The surface that the binder covered on its target, a DUF1684 domain-containing protein, was made largely of loops. One loop offered histidine, proline and charged side chains, another was strongly acidic, and a further patch was lined with aromatic and other nonpolar residues. The binder was a mostly helical miniprotein of 91 residues. All structures and binding effects described here came from computational prediction, and none was measured.

Target sequence: MSTDNDSGTDAGTRPDADAGAGPRQEWQHWHEQREAAVSSSYGPLSLTGTYWLSDFPEGRIPAVPGEWREDGDEVLLSAAAEDGVTVDGKPLAGTVRLTADHPPIHESRVESAGRRLVVLRREGLWAVRDFDPGSAARAAFRGIEATPYDERWVVPGVFRPYEETRSVRVENADGRERGLGLSGELVFDLHGGEHTLQVAVEDDGTLWAVFADATSGRDSYRFRFLRPPAPAADGSVTVDFNRALLPPCAFADHFICPFPPPGNTLDTAVAAGERRLSGA

Starting binder sequence: MELTAYDYSSRVFNAARRVKKSGGDDEELLQELKDAVYDYRKFLKENPIDEAGELLPDPNFERYVSLVLETDDGLKAAKLALSMLESMFPF

Co-folded model of the target and the binder:
């Protein structure tokens, strides 16, 4: 018997008691946490530049105070007192030796005029990242446009591990190719068809997919992430596209996010989850 | 001067590296790592992003914390703690 038991209900069906408001409320909380995190003072919207030291052999980066020179496994930062640079909370007048900052990537020993200057090393190359809470992107932020929660986007899936992790070369947002470690396939039905996404397994057991779909580059950003929970022992996993999220690259042009690997562009529309910055 | 989020995350980072360097068999180093992770979580709960203006940790942060505190495997604990720190905006 259908649960349609009263034509006086609005155009939607009566909520199922077992389906209650819990998942919708959890999604709304998640959405609010996402907006708070990305708009925080030193969040991704605050990233105004990634400056590779090899591009500035004289050591001067126009947007950043001080002189920055590579020296093996360290970077030498030199500044005069009037440059307004602090290291570990102390004004710098002279030279300090810095190693790459540890994660999280928005934290740093080096500050200037409210900005955090993060020392990054990637594949042997050194960079300085400038996180500025006064960034134009942060000032212009009006929220994340997301499709309201809908139970139809919650589908059962099966994780099928590979025998060993595969490294697939993919282009990153900065134009360089880098390896993306893929540990298996996530198989699910969507819109009456079977689909597959290659996924990484994170250290806590959760899955990570970098994917595109028919909305990408039109109704949503060029690609998105999906992070399903750790699969059960039998490989079953709930795939919730309401939790599709924008990558850091959607918030600033200076991240180096991987693009979707071959096979991770779905031929159907995923009109769910985070789509784009509001007012973009 | 007051300790910052960076001071707490540095304690986690350094404790995890010491555990890795020791090969994971030193119970005192493992306990130091667990204490650092516990203290970091406590600091973040007492200084939520809305009040401090700091970035919220990855939504799975509590999951990582639980996994670190539950294991007796030092190398596993160190890997999980480092992944906890790297999970926010990794690119």
């Amino acid at each position: 018997m259908s649960t349609d038991n009263d034509s006086g209900t609005d155009a939607g069906t009566r909520p199922d008691a077992d389906a209650g408001a819990g998942p919708r409320q959890e999604w709304q909380h998640w959405h609010e946490q996402r907006e708070a995190a990305v708009s925080s003072s030193y969040g991704p919207l605050s990233l105004t530049g990634t400056y590779w030291l090899s591009d500035f052999p004289e050591g001067r980066i126009p947007a950043v105070p001080g002189e920055w020179r590579e020296d093996g496994d360290e970077v030498l930062l030199s500044a005069a007192a009037e440059d307004g640079v602090t290291v570990d909370g102390k004004p710098l007048a002279g030279t300090v030796r810095l190693t790459a900052d540890h994660p999280p990537i928005h934290e740093s020993r080096v500050e200037s005029a409210g900005r955090r200057l993060v020392v990054l090393r990637r594949e042997g190359l050194w960079a300085v990242r400038d996180f500025d809470p006064g960034s134009a992107a942060r000032a212009a932020f009006r929220g994340i446009e997301a499709t309201p929660y809908d139970e139809r986007w919650v589908v059962p899936g099966v994780f099928r591990p590979y025998e060993e992790t595969r490294s697939v070369r993919v282009e990153n947002a900065d134009g360089r190719e880098r390896g993306l470690g893929l540990s298996g396939e996530l198989v699910f039905d969507l819109h009456g068809g079977e689909h597959t996404l290659q996924v990484a397994v994170e250290d806590d057991g959760t899955l990570w997919a970098v994917f595109a779909d028919a909305t990408s580059g039109r109704d949503s950003y060029r690609f998105r992430f999906l992070r399903p929970p750790a699969p059960a022992a039998d490989g079953s996993v709930t795939v919730d596209f309401n939790r599709a999220l924008l990558p850091p690259c959607a918030f600033a042009d200076h991240f180096i996010c991987p693009f979707p690997p071959p096979g991770n562009t779905l031929d159907t529309a995923v009109a769910a989850g985070e789509r784009r910055l509001s007012g973009a | 001067m007051e300790l910052t989020a960076y001071d707490y995350s540095s304690r986690v980072f350094n404790a995890a590296r010491r555990v890795k360097k020791s090969g994971g068999d030193d119970e005192e180093l493992l306990q130091e790592l667990k204490d650092a992770v516990y203290d970091y979580r406590k600091f973040l709960k007492e200084n939520p992003i809305d009040e401090a203006g700091e970035l919220l940790p990855d939504p799975n942060f509590e999951r990582y914390v639980s996994l670190v505190l539950e294991t007796d495997d030092g190398l596993k604990a160190a890997k999980l703690a480092l992944s906890m720190l790297e999970s926010m905006f990794p690119f």

At the start, the binder's first helix laid Y6, S9, S10 and F13 against the target loop bearing H102 and E107. Its third and fourth helices met the target's acidic D203 and D204, and its last residue, F91, rested among target W208, F225, I256, C257 and P258. A script chose the changes. Each design was built on and compared with the parent sequence, meaning the best one found up to that point.

Predicted binding by the Y6L variant trailed that of the starting sequence. Binder Y6 had rested against target H102, E107 and R109, whereas the leucine variant could not be placed on the target with confidence. Leucine is shorter than tyrosine and has no polar tip, so it probably suited this partly charged surface less well.

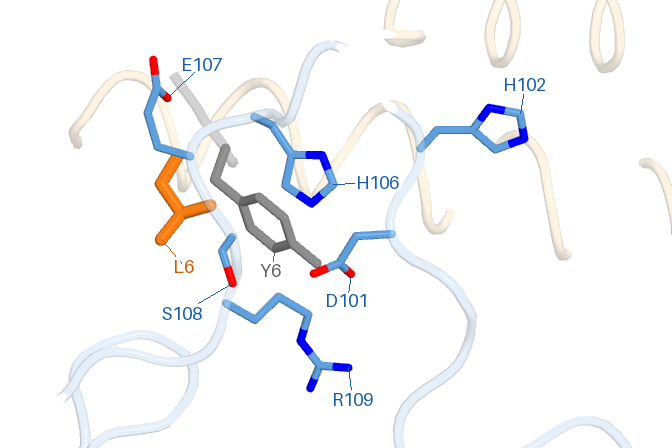
The Y6L change is shown near target D101, H102, E107 and R109, with the old side chain in gray, the new one in orange and the target's residues in blue. The close-ups each come from a single predicted structure, whose polar contacts are dashed; a bond that most other predictions lack is treated as absent in the text.

Given I49N+L67F, the binder was expected to hold the target less well. Binder I49, in the first strand, had made no lasting contact, while L67, in the third helix, had touched target D204. No reliable arrangement of the complex emerged. A larger side chain beside the aspartate or a polar residue in the strand could have been responsible, and neither change was kept.

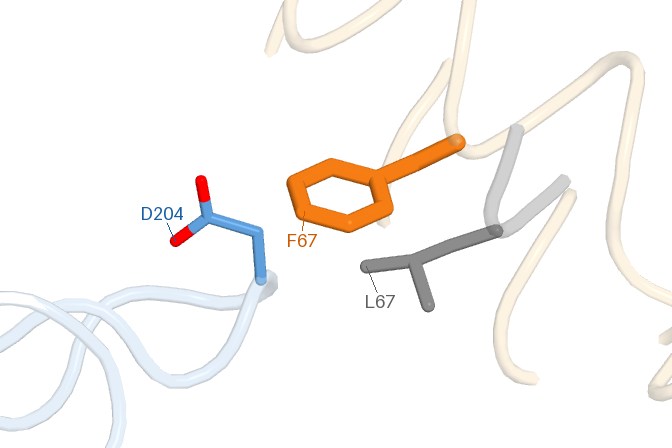
The L67F change is shown beside target D204.

Upon Y6S+L85E, the complex was predicted to form less readily. Serine was probably too short to replace the tyrosine against target H102, E107 and R109, and glutamate put a charge in the fourth helix where L85 had grazed target P103 and P104. The variant's placement was uncertain, and the starting sequence stood.

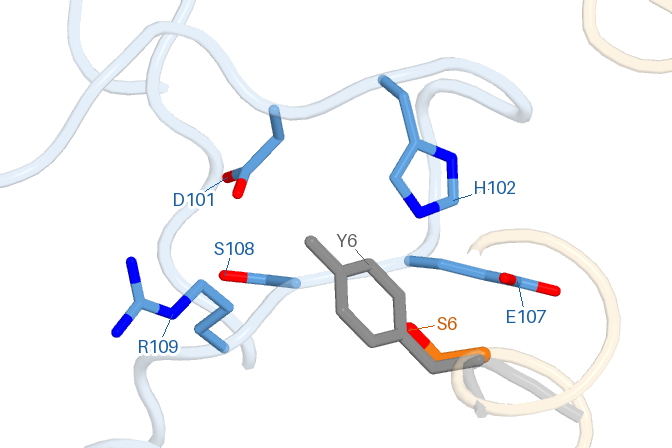
Y6S is laid onto the earlier design's pose, near target D101, H102, E107 and R109.

The computed effect of A52Y on binding was an improvement. Neither alanine nor tyrosine at this binder loop position kept a steady contact with the target. Elsewhere, binder A5 took over from Y6 against target E107, and Y6 gained a hydrogen bond to target R109. The benefit may have been indirect, since contacts at position 52 did not explain it. This design became the parent sequence.

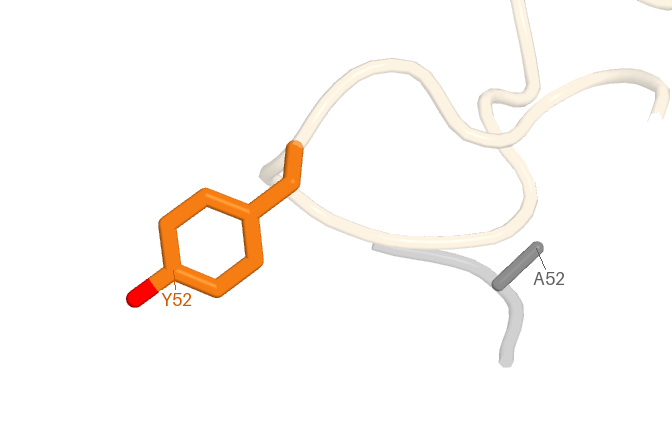
A52Y is shown with the old binder laid onto the new pose and no target residue near enough to draw.

Modelled binding by the E86D+F89I variant fell far behind that of the parent sequence. Binder E86, in the fourth helix, had sat near the like charge of target D101. F89, in the tail, had lain against target G43, P44, F131 and F255, with a backbone hydrogen bond to R129. The variant found no dependable position. Because aspartate preserved the charge, loss of the broad aromatic ring was a plausible cause, although the two changes were not separated.

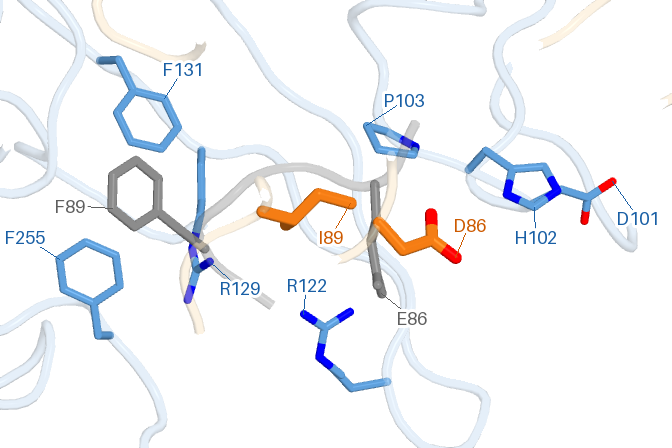
F89I and E86D are shown with target D101, H102, R129, F131 and F255.

With D50F+N60Q, the binder was expected to bind far better. In the first strand, D50 had lacked a stable partner, whereas F50 covered target A36, A37 and S40, small residues that leave room for a ring. In the third helix, N60 had only brushed target T3 and D204. Glutamine, one methylene longer, formed hydrogen bonds with target E202, D204 and R227, its amide being able to donate to acids and accept from arginine. The binder also shifted, bringing Y52 onto target I105 and F131. Either change or both could have supplied the gain, and both entered the parent sequence.

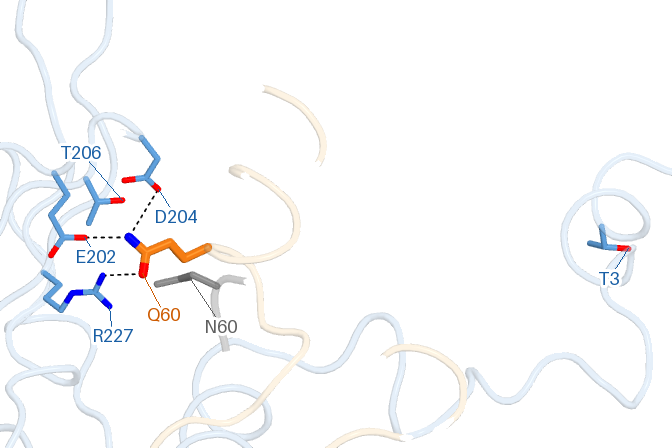
N60Q is shown among target T3, E202, D204, T206 and R227.

After I49P+Y64F, the modelled complex formed far less readily. Binder position 49 still touched target H106, and position 64, in the third helix, still lay against D203 and D204. However, the binder moved, and its Y52 left target I105 and F131. Proline may have distorted the strand, or the tyrosine hydroxyl may have mattered beside the acidic loop. The pair was discarded.

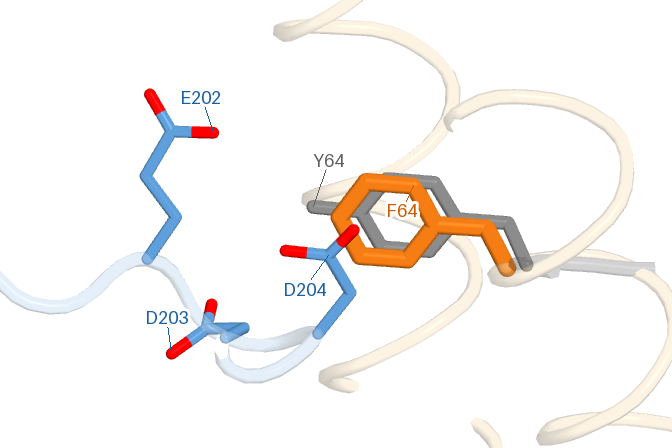
Y64F is shown beside target E202, D203 and D204.

Judged against the parent sequence, the predicted effect of I49F+L85A was a large reduction in binding. Binder I49 had rested on target H106 and L85 on target P103, but the variant could not be positioned reliably. Added bulk at one site and lost bulk at the other might each have spoiled the fit.

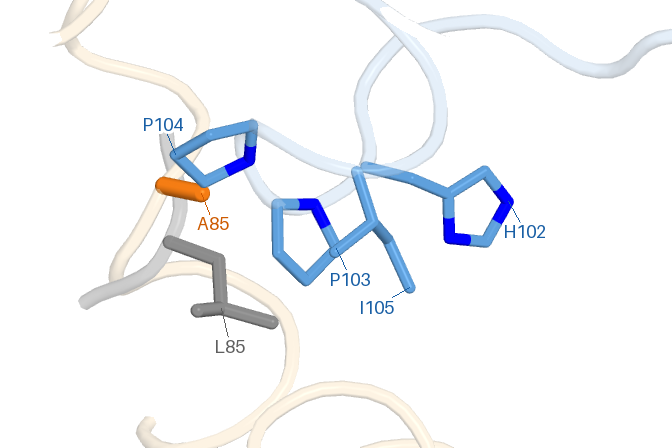
L85A is shown with target H102, P103, P104 and I105.

Computed binding by the E51V+Y64L variant lagged far behind that of the parent sequence. In the first strand, valine settled on target H106, where glutamate had only skimmed I105 and H106. Leucine kept the contact of Y64 with target D204 but lost D203, and binder Y6 parted from target E107. Both changes removed polar groups, which may have been costly along these partly charged loops.

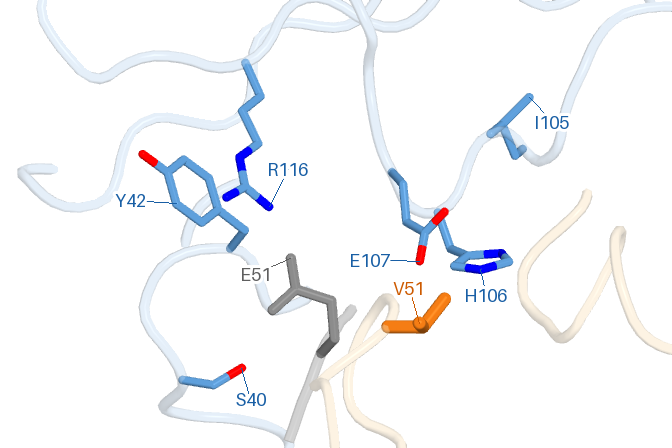
E51V is shown near target I105, H106, E107 and R116.

Once given R17K+R63E, the binder was predicted to bind worse. In the third helix, R63 had formed a salt bridge with target D204 and a hydrogen bond with T206, whereas glutamate met T165 instead. In the first helix, position 17 traded a glancing contact with target T99 for one with E74. The binder shifted, and its F13 left target H102. Repulsion between the new glutamate and the acidic loop was a reasonable, though unisolated, explanation.

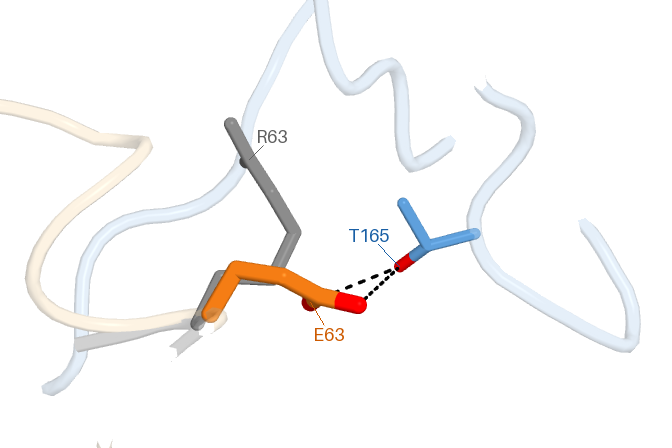
R63E is shown near target T165, with the old binder laid onto the new pose.

Upon E51Y+R63K, the complex was computed to form far less readily. Tyrosine did more than E51 had done, lying against target P104, I105 and E107 and hydrogen bonding to the P104 backbone. Lysine remained against target D204 and bonded to its backbone, but lacked arginine's salt bridge and its bond to T206. Binder Y6 also lost E107. The added contacts apparently did not repay these losses, and the parent sequence was retained.

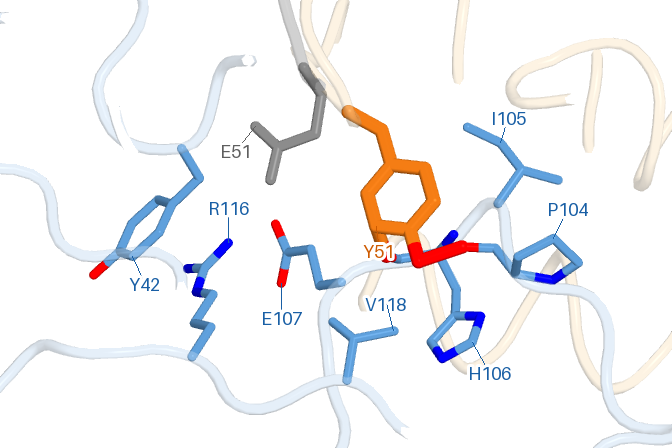
E51Y is shown among target P104, I105, H106 and E107.

The modelled effect of Y6R+L85I was an improvement over the parent sequence. Binder Y6 had hydrogen bonded to target D88 and R109. Arginine instead made a salt bridge with D101 and a hydrogen bond to the H102 backbone, lay along H102, P104 and E107, and bonded through its own backbone to E107. Its long, positive side chain plausibly suited this acidic stretch despite the nearby charge of target R109. I85 only grazed target H102 and P103, where leucine had rested on P103. The contacts pointed toward arginine without proving it responsible, and both changes were carried forward.

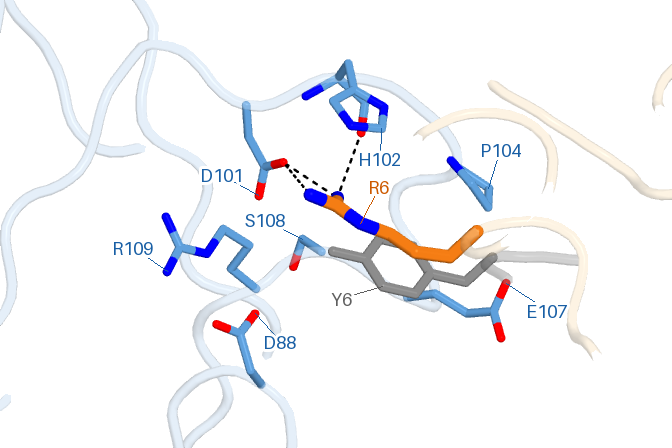
Y6R is shown with target D88, D101, H102, P104, E107 and R109.

Predicted binding by the L67F+F89T variant fell short of that of the new parent sequence. F67 touched target D204 as leucine had. Binder F89 had by now come to lie on target I105 and V118, and threonine kept only I105 while adding a backbone hydrogen bond to R129. Binder S10 also lost its bond to target H102. A smaller nonpolar surface in the tail may have contributed, as may the added bulk at position 67.

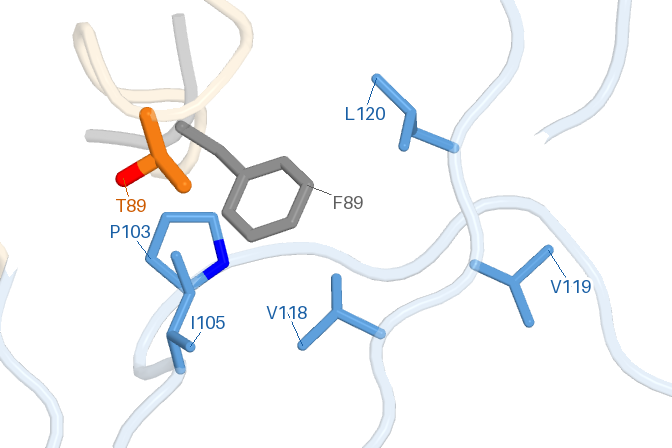
F89T is shown near target P103, I105, V118 and L120.

Given Y64K+S83R, the binder was expected to bind far worse. Y64 had lain against target D203 and D204, and S83, in the fourth helix, had hydrogen bonded to D203. No trustworthy placement was found for the variant. Although positive charges would seem to complement these aspartates, the long, flexible side chains may not have fitted where a ring and a small hydroxyl had.

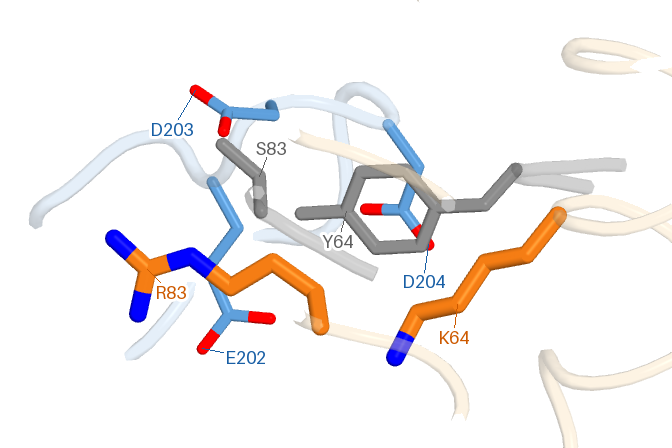
Y64K and S83R are shown beside target E202, D203 and D204.

Following S10P+I49M, the predicted complex formed far less readily. Proline lost the hydrogen bond from binder S10 to target H102 and only brushed E107, while methionine failed to keep the contact of I49 with H106. The binder moved, and its T4 and A5 lost their bonds to target E107. Proline lacks a backbone amide hydrogen and may have disturbed the first helix, though the strand change could also have mattered.

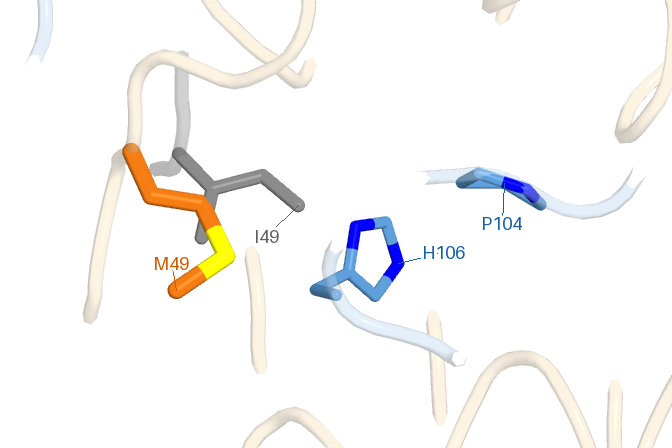
I49M is shown with target P104 and H106.

The computed effect of F91H on binding was roughly neutral. Like phenylalanine, the terminal histidine sat among target W208, F225, P248, C257 and P258 and made backbone hydrogen bonds to R129 and I256. Elsewhere, binder A5 lost its backbone bond to target E107. The pocket apparently tolerated another flat ring, but the parent sequence kept F91.

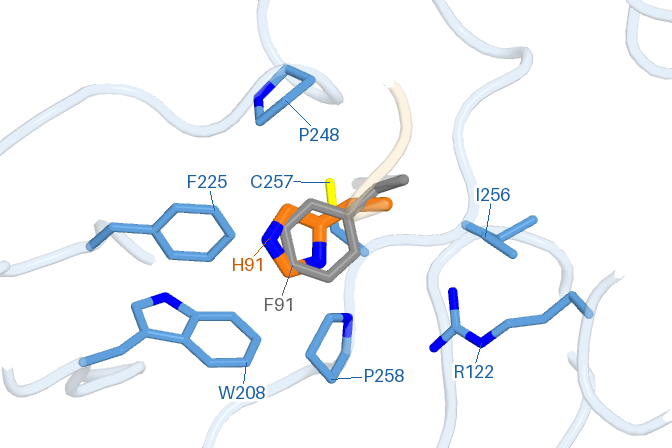
F91H is shown among target W208, F225, P248, I256, C257 and P258.

Modelled binding by the G53E variant was far weaker than that of the parent sequence. Binder G53, in the loop between the strands, had made a backbone hydrogen bond to target R34, whereas glutamate held no lasting contact. The binder shifted, and its T4 and A5 lost their hydrogen bonds to target E107. Glycine can adopt backbone angles that other residues resist, and this turn probably depended on that freedom.

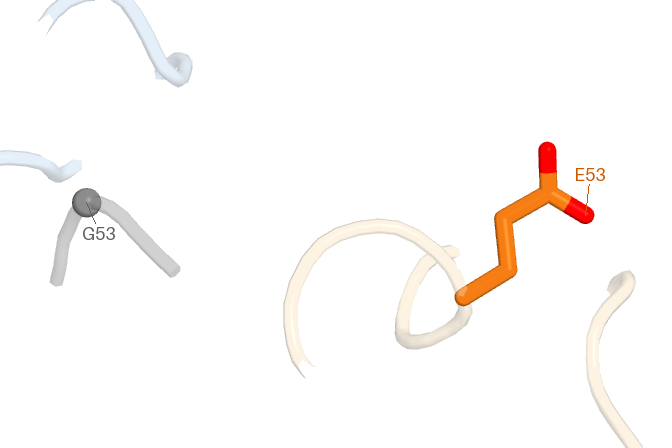
G53E is shown with the old binder laid onto the new pose and no target residue within drawing distance.

The best design overall carried Y6R+D50F+A52Y+N60Q+L85I. It was predicted to bind far better than the starting sequence, and its interface was modelled with confidence.

Final binder sequence: MELTARDYSSRVFNAARRVKKSGGDDEELLQELKDAVYDYRKFLKENPIFEYGELLPDPQFERYVSLVLETDDGLKAAKLALSMIESMFPF

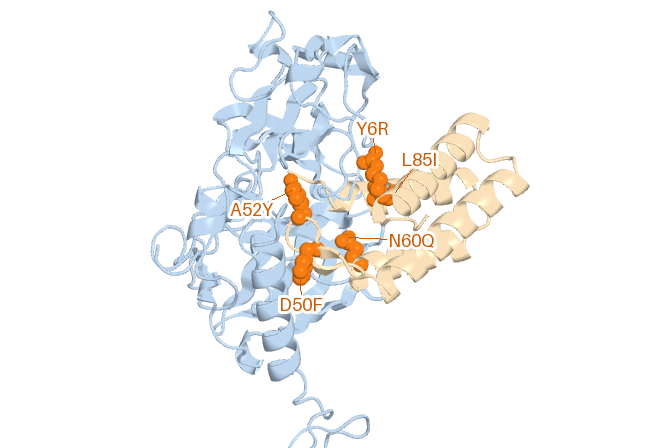
The whole final complex is shown with the target in pale blue, the binder in pale orange and the side chains that differ from the start as orange spheres.

Along the target loop from D101 to E107, the predictions favored a long side chain with a polar tip at binder position 6, best of all arginine in company with I85, and an unbroken first helix presenting S10 to H102. In the binder's strands and turn they favored I49 against target H106, phenylalanine at 50 over A36, A37 and S40, tyrosine at 52 and glycine at 53. At the target's acidic loop they favored binder Q60, R63, Y64 and S83, a combination of hydrogen bonds, a salt bridge and close packing. In the binder's tail they favored phenylalanine at 89 and a flat ring at 91 for the pocket around target W208 and F225.

The predictions disfavored leucine at binder position 6 and glutamate at 53. Less certainly, because the changes came in pairs, they also disfavored proline in the first helix or strand, smaller residues at 89, and replacement of R63 or Y64, even by positive side chains that seemed to match the target's charge.